# Editing a minibinder against RNA 2',3'-cyclic phosphodiesterase

The target was RNA 2',3'-cyclic phosphodiesterase from Commensalibacter.

Target sequence: MRLFIGIDFPDYVTRHLSQLRGSLTYVRWYDPRTYHLTLNFIGEINDYDLLNDLDLTLEKISPPSFNLTIDKVNLFQTASNTQILWAGIQPSESLVHLRKKVEQILRQLEIKTQKQKFVPHITLGKGSCLPQEHIKQWLNHYNLLKIPDIEITHFSLFSSYPGKEQPNYIIEKNYPLSFQT

Starting binder: MSDKEKFEIAIKALEKMVEEMKKEGFTQNEMWDIFDEGIDKLEPYLTEEQIKNLYILHYVLIQ

Every structure here was computed, and every binding outcome is a prediction drawn from those structures rather than a measurement.

## Q to V at position 28, E to R at position 43

The first candidate was predicted to bind about as well as the starting design, which remained the parent sequence. In the binder's second helix, Q28 had packed against the target's R2 and F41. The shorter valine kept F41 and traded R2 for G43. Binder position 43 made no lasting contact with either charge.

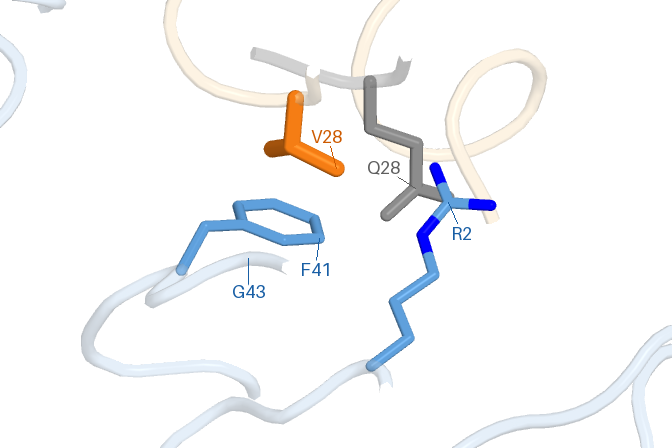
Q to V at position 28 beside the target's R2, F41 and G43, with the old side chain gray, the new one orange and target residues blue. Here and below, any dashes link polar atoms that lie close in one sampled model; the text follows the consensus of the predictions, so the two can differ.

## W to S at position 32

This edit was predicted to be neutral and was not kept. The second-helix tryptophan had covered the target's F41, Q114 and Q116, while serine reached only Q114. The binder's Y59 picked up F41 and its D36 picked up Q116, which may have compensated.

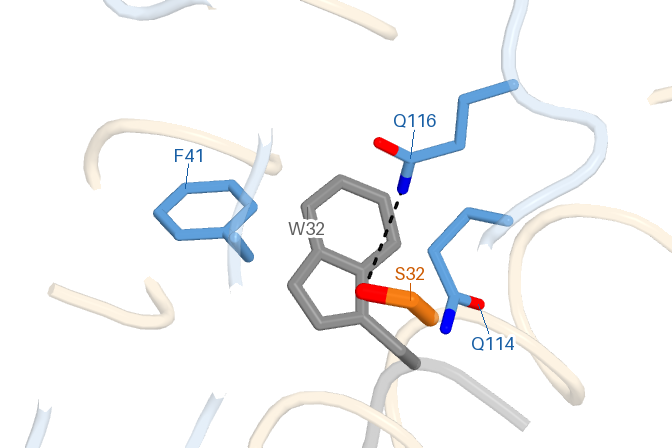
W to S at position 32, with the target's F41, Q114 and Q116.

## I to V at position 56, I to P at position 62

Predicted affinity was lower than the parent's. In the third helix, I56 had nestled against the target's W86, V119 and H121, while I62 had no regular partner. The candidate could not be placed reliably. Valine may have underfilled the site, or proline may have disturbed the helix end.

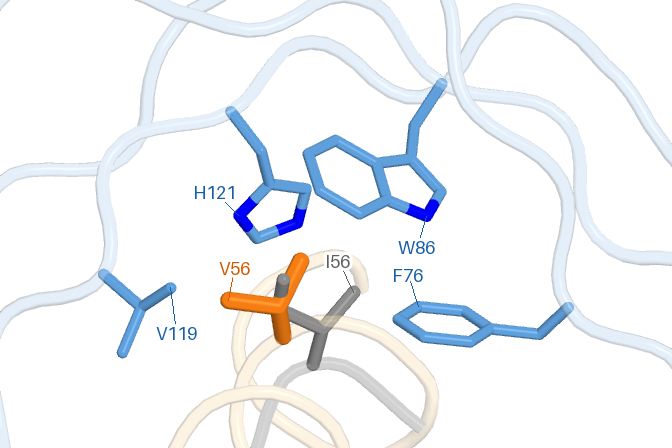
I to V at position 56, overlaid on the parent's pose, with the target's F76, W86, V119 and H121.

## N to D at position 29, D to E at position 40

These second-helix edits were computed to be unfavorable. N29 had only grazed the target's F41 to E44 stretch and Q114, and D40 had formed a salt bridge with its K115. No dependable binding mode emerged. Repulsion between the new aspartate and the target's E44 is one possible cause.

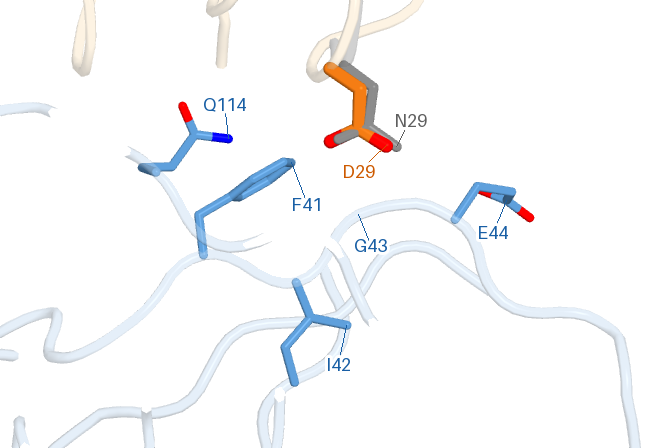
N to D at position 29, near the target's F41 to E44 and Q114.

## E to Y at position 15, N to H at position 29, N to S at position 53

The candidate was predicted to bind worse, and its placement was uncertain. The first helix's E15 had hydrogen-bonded to the target's T78, A79 and S80, a network tyrosine would struggle to reproduce. But N53, which rested on the target's F76, and N29 also changed, so the cause stayed open.

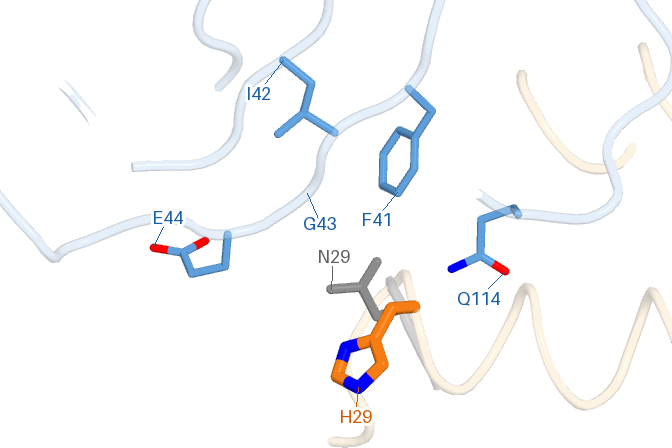
N to H at position 29, overlaid on the parent's pose, with the target's F41 to E44 and Q114.

## N to I at position 29, I to M at position 56

This pair was predicted to weaken binding, with no convincing pose. Isoleucine removed the binder's polar group near the target's backbone at I42, and flexible methionine replaced a branched side chain against the target's W86. Either could have fitted poorly.

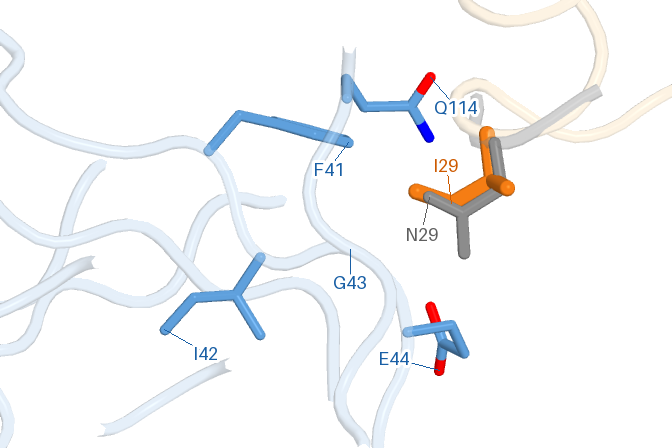
N to I at position 29, overlaid on the parent's pose, with the target's F41 to E44 and Q114.

## K to H at position 12, D to A at position 36, E to K at position 43

Predicted affinity hardly moved, and the parent sequence stayed. Histidine leaned on the target's A79 as lysine had, and binder position 43 still lacked a partner. Alanine gave up D36's hydrogen bond to the backbone of the target's K115, and the binder's D40 lost its salt bridge there, suggesting that K115 contributed little.

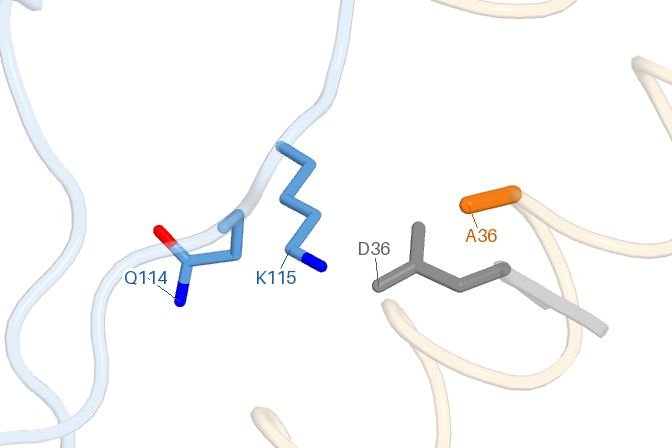
D to A at position 36, with the target's Q114 and K115.

## Y to Q at position 55

The edit was computed to be neutral and was left behind. The third-helix tyrosine had lain across the target's Q116, K117 and V119. Glutamine retained Q116 and hydrogen-bonded to the K117 backbone, perhaps offsetting the lost packing.

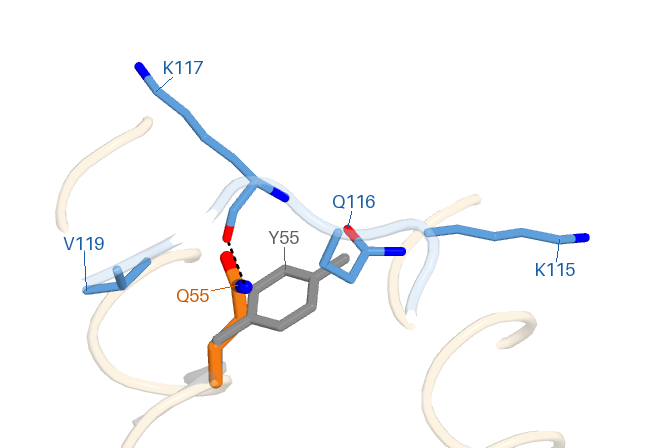
Y to Q at position 55, with the target's K115, Q116, K117 and V119.

## N to S at position 29, K to E at position 52, Y to T at position 59

Binding was predicted to be essentially unchanged, so the parent sequence stood. Serine, like asparagine, only brushed the target. In the third helix, E52 kept lysine's contact with the target's V119 and added a salt bridge to its K117. T59 held the target's H121 but lost tyrosine's packing and hydrogen bond with T38. Gains and losses may have canceled.

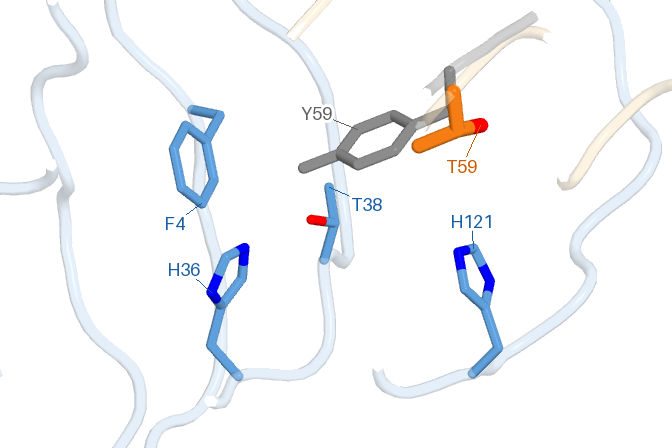
Y to T at position 59, with the target's F4, H36, T38 and H121.

## N to F at position 29

This edit was predicted to be deleterious, and the binder had no reliable placement. Although the target's F41 was nearby, so were polar backbone groups. A rigid ring unable to hydrogen-bond probably suited that spot poorly.

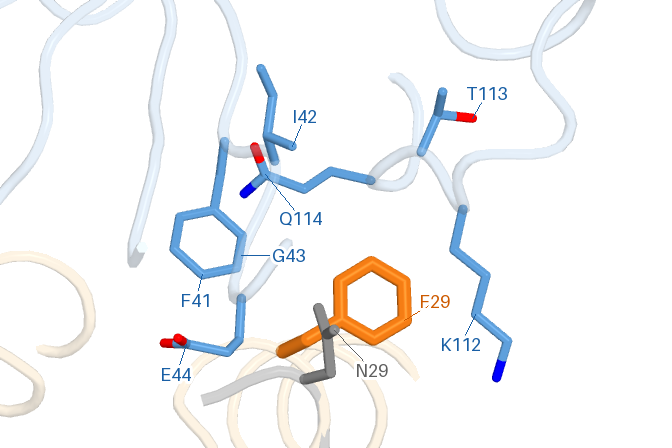
N to F at position 29, with the target's F41 to E44 and K112 to Q114.

## I to F at position 11, I to S at position 62

The candidate was predicted to bind worse than the parent. The first helix's I11 had packed on the target's T78, where phenylalanine may have been too bulky. With the pose unresolved, an effect of serine on the binder's third helix could not be excluded.

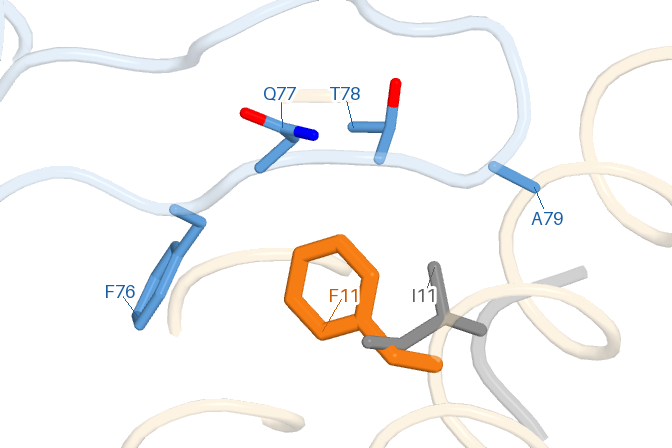
I to F at position 11, with the target's F76 to A79.

## N to R at position 29, D to T at position 36

Predicted affinity was far higher, and this candidate became the parent sequence. Where asparagine had scarcely made contact, R29 packed on the target's F41 and K112 and hydrogen-bonded to the backbones of I42 and K112. Its own backbone bonded to the target's E44, as did that of the binder's Q28. T36 exchanged aspartate's hold on the target's K115 for packing and a hydrogen bond with Q114.

Arginine's long, flexible stem and hydrogen-donating tip plausibly satisfied backbone oxygens that the other residues tried here could not. Neither edit was tested alone, however, so they share the credit.

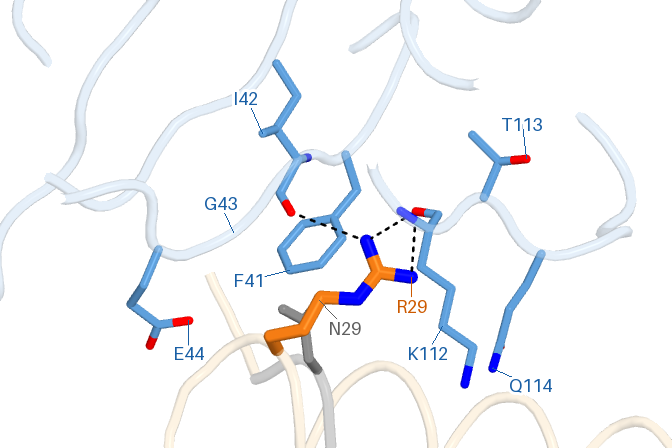
N to R at position 29, with the target's F41 to E44 and K112 to Q114.

## K to A at position 52

Against the new parent, this edit was predicted to weaken binding. Alanine still touched the target's V119, so local contacts explained little. Since glutamate had been tolerated in an earlier combination, length may have mattered more than charge. Farther away, the binder's T36 lost its hydrogen bond to the target's Q114.

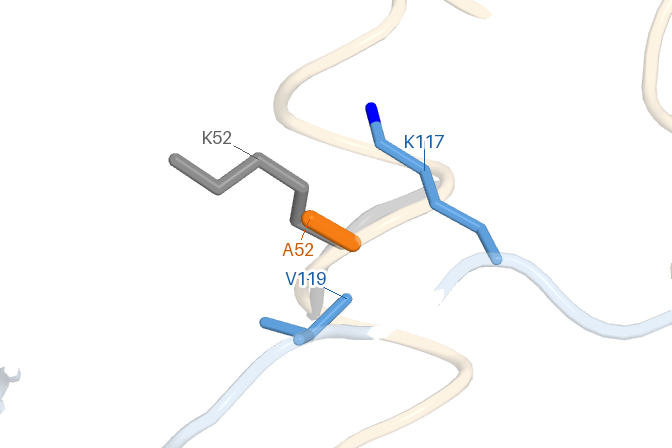
K to A at position 52, with the target's K117 and V119.

## N to Y at position 53

This candidate was predicted to bind far worse. Tyrosine kept asparagine's contact with the target's F76 and added W86, but the binder's Y55 came off the target's V119, and its Y59 came off H121. The ring may have wedged the third helix away from its seat.

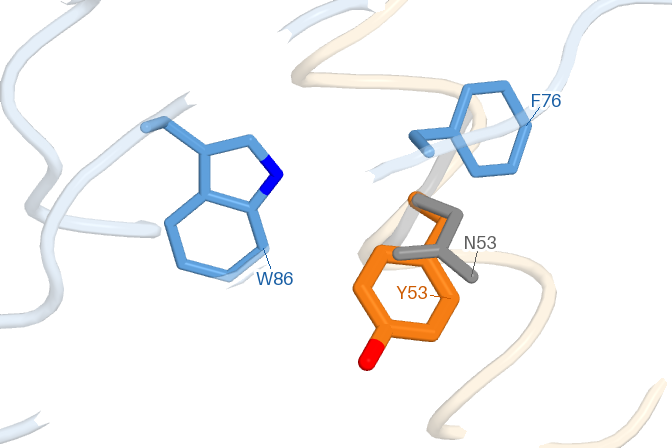
N to Y at position 53, with the target's F76 and W86.

## Q to M at position 63

The edit was predicted to strengthen binding and was carried forward. The binder's terminal glutamine had hydrogen-bonded to the target's Y169 and, through its backbone, to R2. Methionine instead packed against the target's F4, T38 and F41. Covering this largely nonpolar patch apparently outweighed the lost hydrogen bonds.

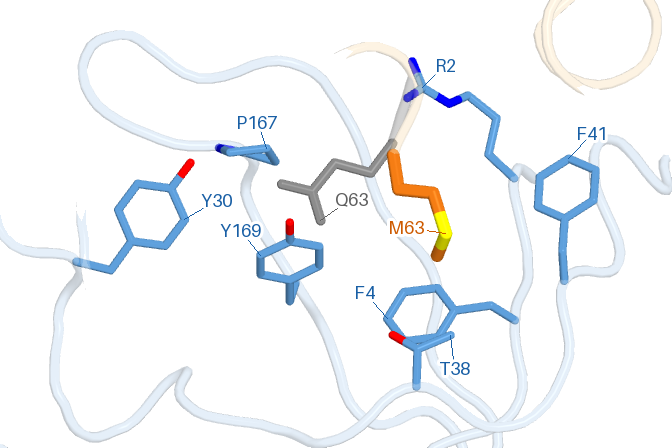
Q to M at position 63, with the target's R2, F4, Y30, T38, F41, P167 and Y169.

## I to Q at position 11, N to K at position 53, H to Q at position 58

Together these edits were predicted to be beneficial, giving a new parent sequence. Q11 kept isoleucine's contacts with the target's F76 and T78 but lost A79. K53 rested on the target's F76, as asparagine had. In the third helix, Q58 hydrogen-bonded to the target's Q116, which histidine had only skimmed. That bond is a plausible contributor, though no edit was isolated.

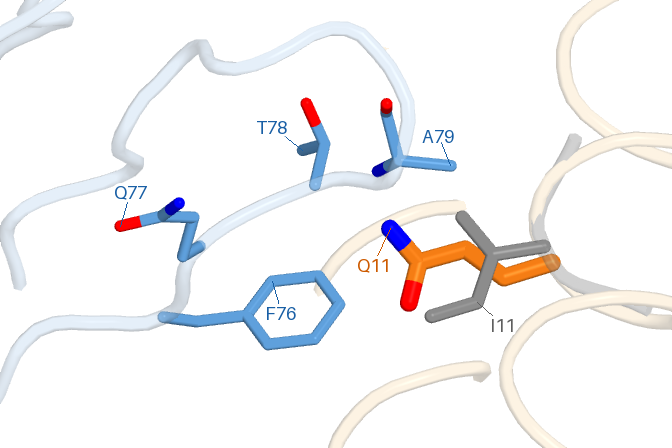
I to Q at position 11, with the target's F76 to A79.

## D to E at position 33, D to K at position 40

Predicted affinity was about level with the parent's, and neither edit was kept. E33 lost aspartate's salt bridge to the target's K112 but kept Q114, adding a hydrogen bond through its own backbone. K40 bonded to the backbone of the target's K115, which D40 by then hardly reached. The exchanges may have balanced.

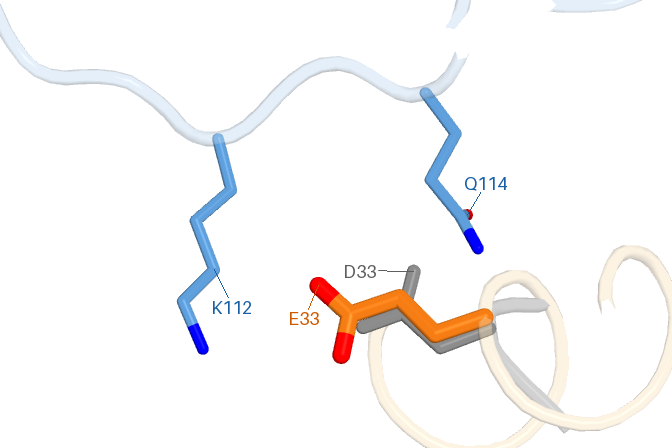
D to E at position 33, with the target's K112 and Q114.

## The final design

The best design carried Q11, R29, T36, K53, Q58 and M63. It was predicted to bind far better than the start, with a confidently modeled interface.

Final binder: MSDKEKFEIAQKALEKMVEEMKKEGFTQREMWDIFTEGIDKLEPYLTEEQIKKLYILQYVLIM

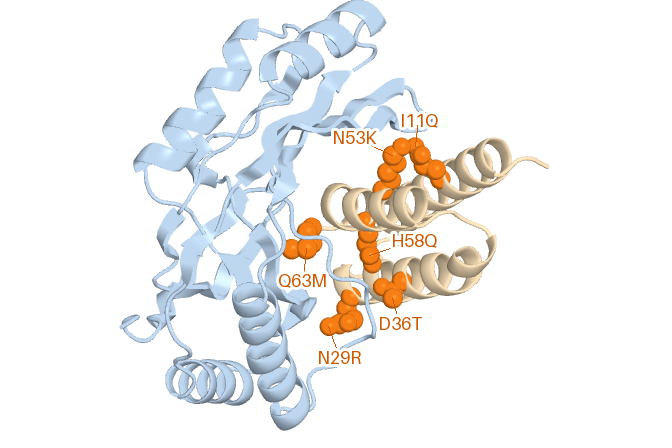
The final complex, with the target pale blue, the binder pale orange and side chains that differ from the start as orange spheres.

## What this target wants from a binder

The predictions favor a second helix that hydrogen-bonds to the target's backbone and loop residues. The binder's R29, reaching the target's I42 and K112, and T36, against Q114 and Q116, gave the largest computed gain as a pair.

They also favor nonpolar packing from the third helix and tail: I56 on the target's W86, V119 and H121, V60 on I84, and especially methionine at position 63 on F4, T38 and F41. Longer, flexible side chains suited binder positions 52 and 53, and Q58 supplied a polar partner for the target's Q116. In the first helix, Q11 and E15 held the target's F76 to S80 segment, though neither was tested alone.

The clearest things to avoid in the binder, by these predictions, are phenylalanine at position 29, alanine at 52 and tyrosine at 53. Edits at 15, 56 and 62 lowered predicted affinity only in combinations, so they warrant a softer caution. Positions 32, 43 and 55 tolerated the changes tried.